Mutations in an antibody Fv directed against a Sphingomonas toxin

Target, a toxin from Sphingomonas (possibly a single domain): MARYRLSRAAGADLVDLYLFGVEQFGTVQADRYAAGLEACFAMLADNPNLAREREQLRQRPRAFRYKAHLIFCQAEADGIPVLRIRHGREDWLTDD

Starting Fv, with heavy (HC) and light (LC) chains each numbered sequentially: VH: QVQLVESGPALVKPTQTLTLTCSFSGFSLSSGLDSVSWIRQPPGKALEWLALIRGSGSKYYSSSLKTRLTISKDTSKSQVVLTMTNMDPVDTATYYCARSGVRDGDPKLSFELWGRGTLVTVSS VL: QPVLTQPPSASGTPGQRVTISCSGSSSNIGSGYVSWYQQVPGTAPKLLIYGNDRRPSGVPDRFSGSKSATSASLAISGLQSEDEADYYCAALDSSSFFSMVFGGGTKLTVL

Co-folded model of the target and the binder:
């Protein structure tokens, strides 16, 4: 089925954004946003080239935007490790 | 007592990078329900939210300014830092840091405590 | 231009009740919670109302907030000279998934 996995950091990112969404807008909107992100993970697992390689960043991750968030990942033979989920930033690795 | 103090005031030239530090006391910014935001106000104009960082380390940015902003925290120094690139005269404003936390069990974001503000002037 | 619309000015005489409106959309006021801030010129803003209609400790009960559909209102009863200030509404906007938006502010004059 889905051939993606979340790193420990990406899993924590998803939990935090979900809880913040519930706090501020309620479960209906938070569920919809999280479902949209998870659909993107599955789509990227099937189509890794939709996430463009960021050659200017260390380790050259791939990035894909879902609404206000960037999904950072790599491409592997059997799927996609999702590395981070960051709000609004194109270049997160240079500011951490 | 809970306090926040912005660094500055600052004078920057166009294209330079602004770095502001918010030093705080009376809370630890370690809970996911606590956050610190940066908000600015150009002279005679409205408040504009810039960014926030949660106690968890999660960061959120103004959609219009997201490519120019970086927010971070240093828990050991009780500091939150804002960096804003490519400054322009229209960015001249008072910059505030402000805290949001839980009130009466309610985690809704609102700025319950503000620093005094710091003037940032951008001119050649 | 601000996402939330407020009248640029309001006025009243001591003892009167004044209301300040804040108009938004389904993605901000309509889906979230409104807060209000008072700013005396030359000072930092102060939280007056959070969660649409709640007052933090220390805010007099003559300040009240309300929300209906995509609009919010701040009411000040028993107007006093020290209420002369700028007033801002704020709400989270869900269309960008967490952008705090402010109204343009209302300058209240006490005549």
């Amino acid at each position: 089925m889905a051939r993606y996995r979340l790193s420990r950091a990406a899993g924590a990112d998803l939990v935090d954004l979900y809880l913040f969404g519930v706090e501020q807008f309620g479960t209906v909107q938070a569920d919809r946003y999280a479902a949209g992100l998870e659909a993107c993970f599955a789509m990227l697992a099937d189509n890794p080239n939709l996430a463009r390689e960021r050659e200017q960043l260390r380790q050259r991750p791939r990035a894909f935007r879902y609404k206000a968030h960037l999904i950072f990942c790599q491409a592997e033979a059997d799927g996609i490790p999702v590395l981070r989920i960051r709000h609004g930033r194109e270049d997160w690795l240079t500011d951490d | 007592q809970v306090q926040l103090v912005e660094s500055g005031p600052a004078l920057v030239k166009p294209t330079q990078t602004l770095t502001l530090t918010c030093s705080f006391s009376g809370f630890s910014l370690s809970s996911g329900l606590d956050s610190v935001s940066w908000i600015r106000q150009p002279p005679g104009k409205a408040l504009e939210w810039l960014a926030l960082i949660r106690g968890s380390g999660s960061k959120y940015y103004s959609s219009s300014l997201k490519t120019r902003l970086t927010i971070s925290k240093d828990t050991s120094k009780s500091q939150v830092v804002l960096t804003m690139t490519n400054m322009d005269p229209v960015d001249t404003a008072t910059y505030y840091c402000a805290r949001s936390g839980v009130r009466d069990g309610d985690p809704k974001l609102s700025f319950e405590l503000w620093g005094r503000g710091t003037l940032v002037t951008v001119s050649s | 231009q601000p996402v939330l619309t407020q009248p640029p000015s309001a006025s009243g005489t001591p003892g009167q009740r004044v209301t300040i409106s804040c108009s938004g959309s389904s993605s901000n006021i309509g889906s979230g919670y409104v807060s209000w801030y008072q700013q005396v010129p030359g000072t930092a803003p102060k939280l007056l109302i959070y969660g649409n209609d709640r007052r933090p400790s220390g805010v007099p009960d003559r300040f009240s907030g309300s929300k209906s559909a995509t609009s919010a209102s701040l009411a000040i009863s028993g107007l006093q000279s020290e209420d002369e200030a700028d007033y801002y509404c704020a709400a989270l906007d869900s269309s960008s998934f967490f952008s705090m938006v402010f109204g343009g502010g209302t300058k209240l004059t006490v005549l």

All structures and binding effects described here were computed, and none was measured experimentally.

Mutant 1. The starting design, as parent, received lysine in place of HC Tyr60, arginine in place of HC Lys108 and valine in place of LC Phe97. Tyr60 had rested against target Phe20 and His87, Lys108 against target Glu23, and Phe97 against target Leu17, Tyr33 and His69, with a backbone hydrogen bond to His87. Predicted affinity decreased. No reliable complex emerged, and the three effects could not be separated.

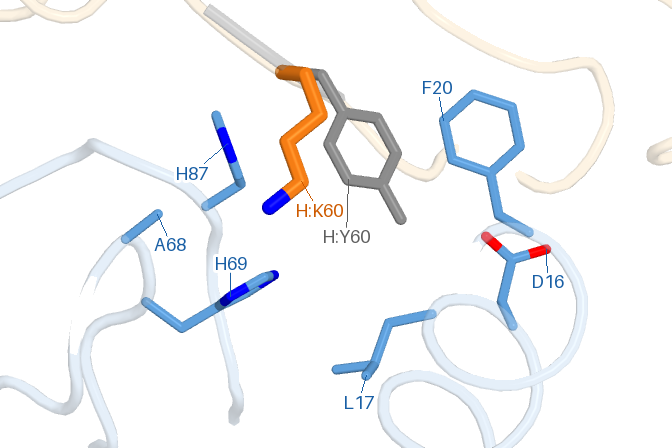
Lysine at HC 60, overlaid on the parent's pose near target Phe20 and His87, with the old side chain gray, the new one orange and target residues blue. Only one of the repeated predictions is pictured each time, with dashes for its possible hydrogen bonds; the text counts only contacts that most of the models share.

Mutant 2. Serine replaced HC Leu33, methionine HC Tyr60 and phenylalanine HC Tyr61. Leu33 had grazed target Glu23, Tyr60 had met target Phe20 and His87, and Tyr61 had lain against target Arg89 with a backbone hydrogen bond to His87. The combination was predicted to be deleterious. Its placement was uncertain, leaving the cause unresolved.

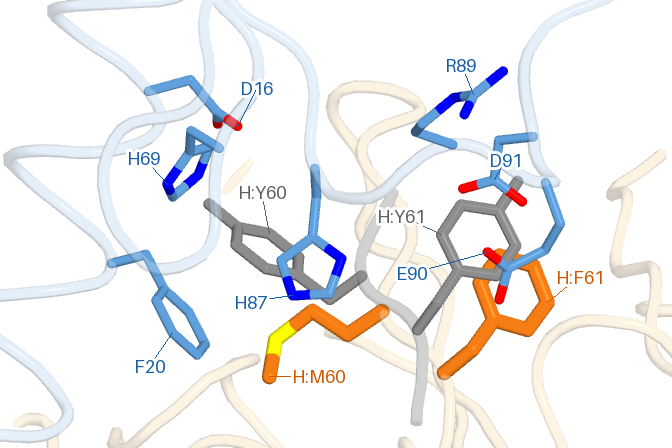
Methionine at HC 60 and phenylalanine at HC 61, with target Phe20, His87 and Arg89.

Mutant 3. LC CDR3 received glutamate in place of Ser94, aspartate in place of Phe97 and methionine in place of Phe98. Ser94 had contacted target Phe25 and Gln29; Phe97, target Leu17, Tyr33, His69 and His87; and Phe98, target Phe20, Gly21, Gln24 and Phe25. These mutations were expected to enhance affinity greatly, and the mutant became the parent. Asp97 formed a salt bridge with target Arg65, touched Ala68 and kept the backbone bond to His87. Met98 lay against target Phe25, Tyr33 and Ala68, and Glu94 against Phe25. HC CDR3 lost its hydrogen bonds to target Gln24, while HC Leu109 gained Phe20 packing and a backbone bond to Glu23. Charge pairing and a flexible hydrophobic side chain may have improved the fit, although no single mutation could be credited.

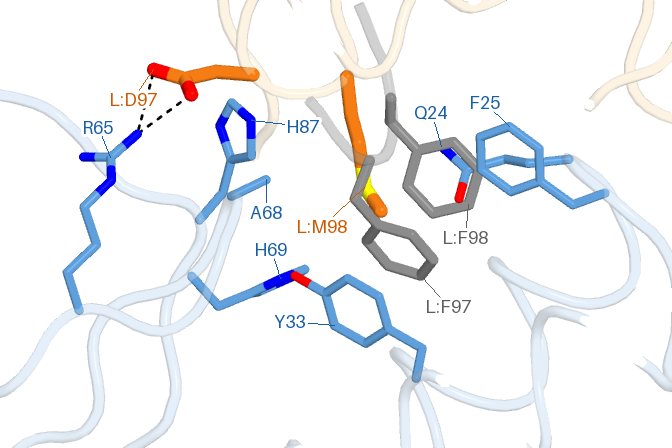
Aspartate at LC 97 and methionine at LC 98, with target Phe25, Tyr33, Arg65 and Ala68.

Mutant 4. Proline was introduced in place of LC Met98, which had nestled against target Phe25, Tyr33 and Ala68. Predicted affinity fell sharply, and no dependable pose was found. Proline probably lacked the reach of methionine and may also have distorted the loop.

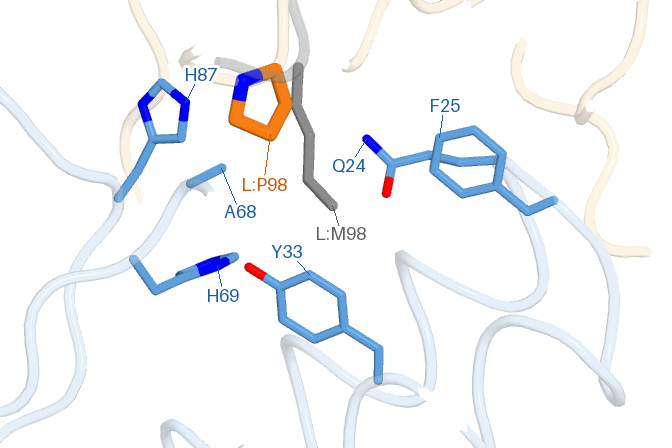
Proline at LC 98, overlaid on the parent's pose near target Phe25, Tyr33 and Ala68.

Mutant 5. This mutant had arginine in place of HC Ser58, methionine in place of HC Pro107 and serine in place of LC Glu94. Ser58 had hydrogen-bonded to target Asp16, Pro107 had brushed target Val22 and Glu23, and Glu94 had contacted target Phe25. It was far inferior by the score and could not be positioned reliably. Arginine may have been too bulky beside Asp16 despite its complementary charge, but it was not tested alone.

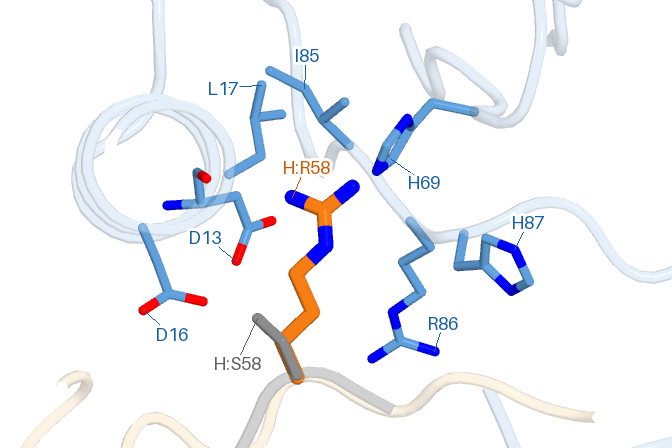
Arginine at HC 58, overlaid on the parent's pose near target Asp13, Asp16 and His87.

Mutant 6. Lysine was placed at HC Arg54, a CDR2 residue that had packed against target Asp16 and Phe20 and formed salt bridges with Asp16 and Glu23. The mutation was predicted to be strongly deleterious, and the binding mode became uncertain. Positive charge alone appeared insufficient, perhaps because the broad guanidinium group of arginine could span both carboxylates better than a single amine.

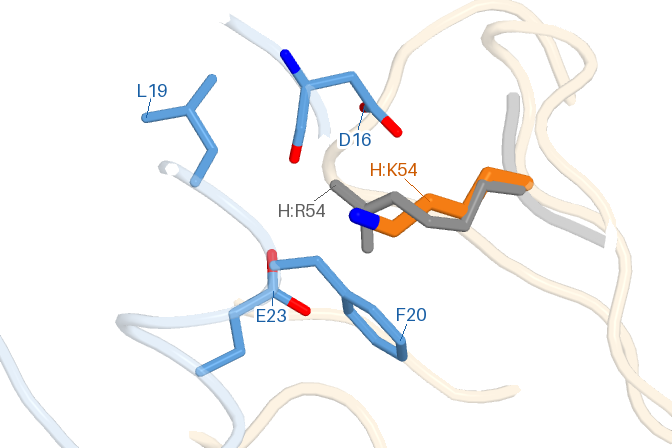
Lysine at HC 54, overlaid on the parent's pose near target Asp16, Phe20 and Glu23.

Mutant 7. Serine was restored in place of LC Glu94, which had leaned on target Phe25. This reversion was expected to reduce affinity substantially. Ser94 made no persistent target contact and the pose shifted, removing HC Leu109 packing on target Phe20 and Glu23 and the LC Ser31 backbone bond to target Gln29. Serine had reached Phe25 in the starting design, so the longer glutamate probably mattered in the context of the remodelled loop.

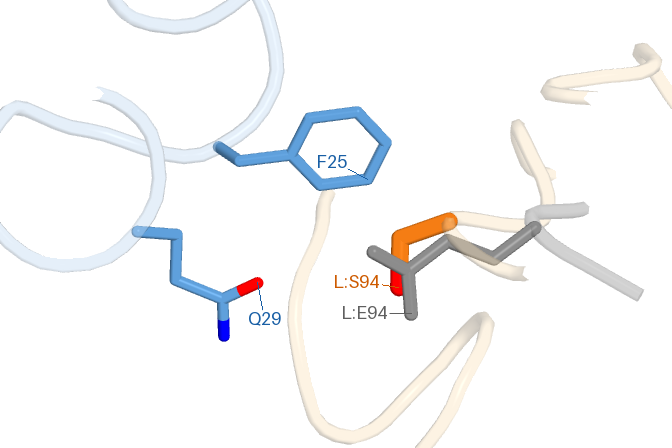
Serine at LC 94, with target Phe25 and Gln29.

Mutant 8. Leucine was substituted for HC Lys108, a CDR3 residue in marginal contact with target Glu23. Predicted affinity decreased markedly, and the complex was poorly defined. So small a contact did not explain the result, although long-range attraction to the acidic target helix or an effect on loop shape was possible.

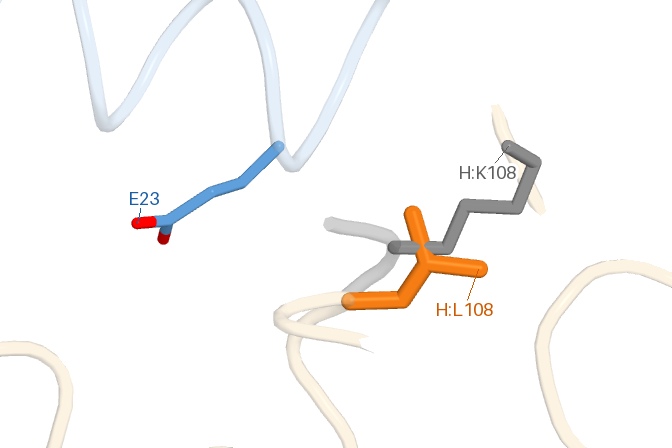
Leucine at HC 108, with target Glu23.

Mutant 9. Aspartate took the place of LC Tyr33 in CDR1. The tyrosine had covered target Glu23, Gln24, Phe25 and Gly26, with a main-chain hydrogen bond to Gln24. The mutant was much inferior by the score and lacked a credible pose. Aspartate presumably gave up the broad ring surface while bringing negative charge close to Glu23.

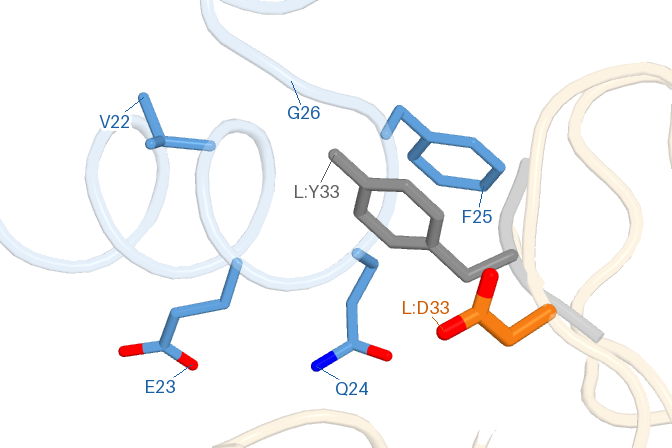
Aspartate at LC 33, with target Glu23, Gln24, Phe25 and Gly26.

Mutant 10. HC CDR2 received threonine in place of Ser56, alanine in place of Ser58 and glycine in place of Tyr60. Both serines had hydrogen-bonded to target Asp16, while Tyr60 had packed against target Phe20 and His87 and hydrogen-bonded to His69. A large decrease in affinity was predicted, with no trustworthy pose. Loss of the Ser58 hydroxyl, loss of the ring or crowding by threonine could each have contributed.

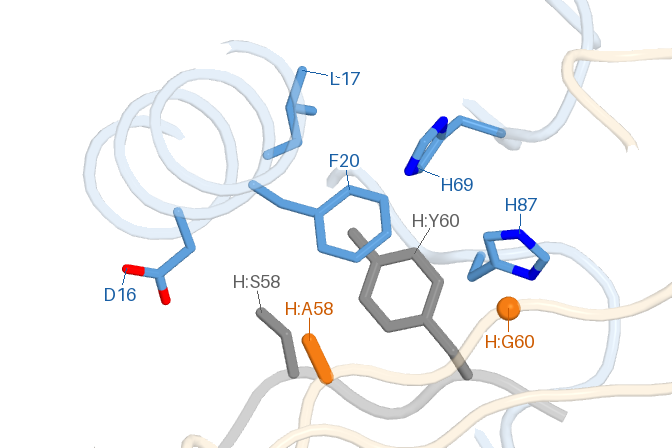
Alanine at HC 58 and glycine at HC 60, with target Asp16, Phe20, His69 and His87.

Mutant 11. Aspartate replaced HC Tyr60, tyrosine HC Pro107 and valine HC Leu109. Tyr60 had engaged target Phe20, His69 and His87, and Pro107 had skimmed target Val22 and Glu23. Leu109 had contacted target Phe20 and Glu23, bonding to the latter's backbone. The set was predicted to be highly deleterious. No pose was well supported, but shortening two side chains around Phe20 was a plausible cause.

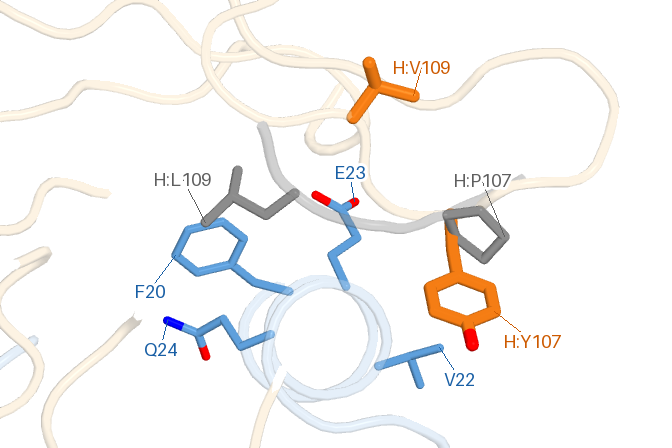
Tyrosine at HC 107 and valine at HC 109, overlaid on the parent's pose near target Phe20, Val22 and Glu23.

Mutant 12. Tyrosine was introduced in place of HC Leu109, the CDR3 residue lying against target Phe20 and Glu23. Predicted affinity increased, and this mutant became the parent. Tyr109 retained both contacts and the main-chain bond to Glu23, and also reached target Gln24. The larger aromatic side chain probably covered this face of the helix more fully.

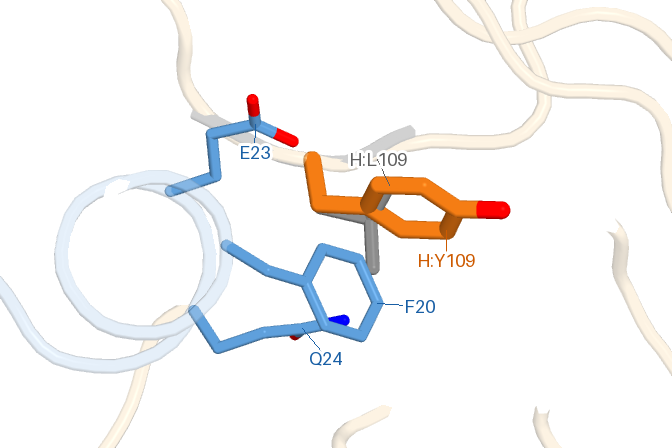
Tyrosine at HC 109, with target Phe20, Glu23 and Gln24.

Mutant 13. This mutant carried phenylalanine in place of HC Tyr60, arginine in place of LC Ser31 and tyrosine in place of LC Met98. Tyr60 had contacted target Phe20, His69 and His87; Ser31, target Gln29 through a backbone bond; and Met98, target Phe25, Tyr33 and Ala68. The mutations were expected to reduce affinity considerably. Phe60 kept its packing but lost the His69 hydrogen bond. Arg31 added Phe25 packing and a further bond to Gln29, while Tyr98 exchanged target Tyr33 for His87. HC Leu52 parted from target Phe20, and LC Glu94 from target Phe25. These losses may have outweighed the new contacts.

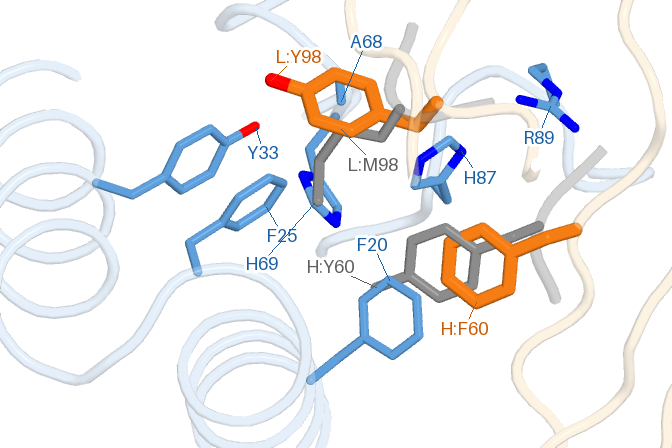
Phenylalanine at HC 60 and tyrosine at LC 98, with target Phe20, Phe25, His69 and His87.

Mutant 14. Valine replaced HC Gly32, tyrosine HC Arg54 and arginine HC Pro107. Gly32 and Pro107 had only grazed target Asp16 and Glu23, respectively, whereas Arg54 had formed salt bridges with both. The mutant proved far inferior by the score, and its orientation was unresolved. Removal of the arginine was a likely contributor, consistent with mutant 6.

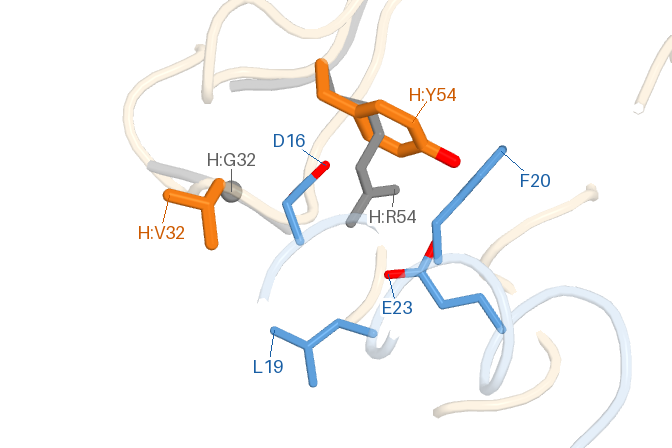
Valine at HC 32 and tyrosine at HC 54, overlaid on the parent's pose near target Asp16, Phe20 and Glu23.

Mutant 15. Valine alone was put in place of HC Tyr60, which had packed against target Phe20 and His87 and hydrogen-bonded to His69. Predicted affinity dropped steeply, and no reliable complex was obtained. A short, branched side chain could probably neither span these residues nor supply the hydroxyl.

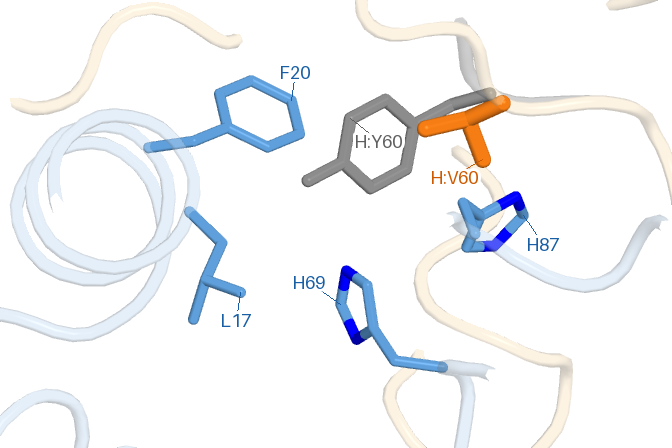
Valine at HC 60, overlaid on the parent's pose near target Phe20, His69 and His87.

Mutant 16. Alanine was introduced in place of LC Leu92, a CDR3 residue adjoining target Gln24 and Phe25. The mutation was predicted to be beneficial and was retained. Ala92 kept both contacts, and LC Met98 gained a backbone hydrogen bond to target Gln24, although HC Tyr109 no longer touched that residue. The smaller side chain may have let the loop settle closer to the target.

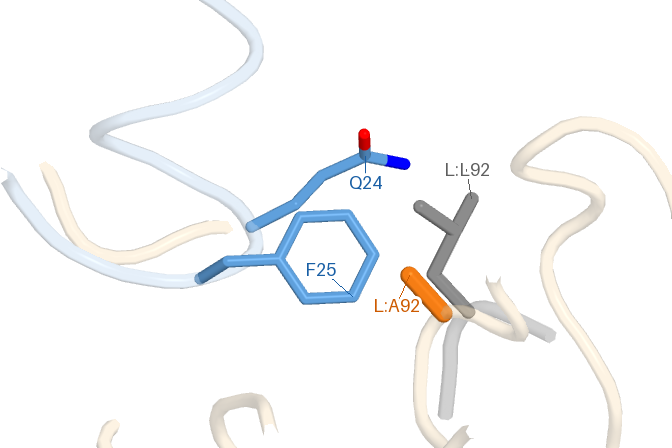
Alanine at LC 92, with target Gln24 and Phe25.

Mutant 16 was the best design overall, with a confidently modelled interface and much higher predicted affinity than the starting Fv. It combined HC Tyr109 with LC Ala92, Glu94, Asp97 and Met98.

Final sequence: VH: QVQLVESGPALVKPTQTLTLTCSFSGFSLSSGLDSVSWIRQPPGKALEWLALIRGSGSKYYSSSLKTRLTISKDTSKSQVVLTMTNMDPVDTATYYCARSGVRDGDPKYSFELWGRGTLVTVSS VL: QPVLTQPPSASGTPGQRVTISCSGSSSNIGSGYVSWYQQVPGTAPKLLIYGNDRRPSGVPDRFSGSKSATSASLAISGLQSEDEADYYCAAADESSDMSMVFGGGTKLTVL

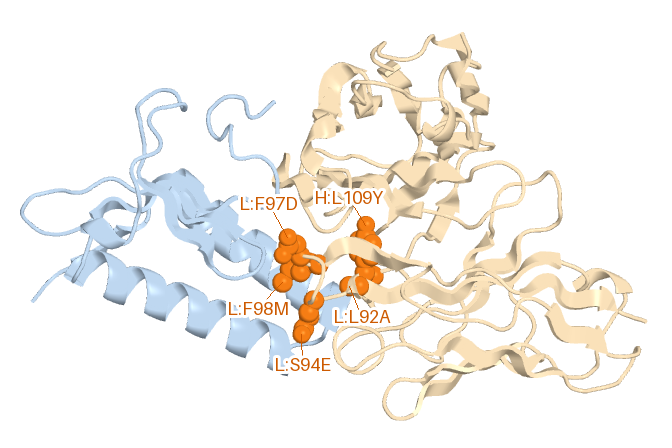
The final complex, with the target pale blue, the binder pale orange and side chains that differ from the start shown as orange spheres.

Against the target helix bearing Asp16, Phe20 and Glu23, the predictions favored arginine at HC 54 to bridge the two acids and tyrosines at HC 60 and 109 to pack against Phe20. Every mutant lacking HC Tyr60 fared worse, although only valine was tested alone. The small hydroxyl side chains at HC 56 and 58 suited target Asp16, but were changed only in combinations. Around target Gln24 and Phe25, the preferred LC residues were tyrosine at 33, a small alanine at 92, the longer glutamate at 94 and a flexible methionine at 98. LC Asp97 supplied a counter-charge to target Arg65, though its contribution was never isolated.

The predictions argued against lysine at HC 54, valine at HC 60, leucine at HC 108, aspartate at LC 33, proline at LC 98 and a return to serine at LC 94 in the remodelled loop. Conserving charge or adding contacts did not by itself ensure a better predicted fit.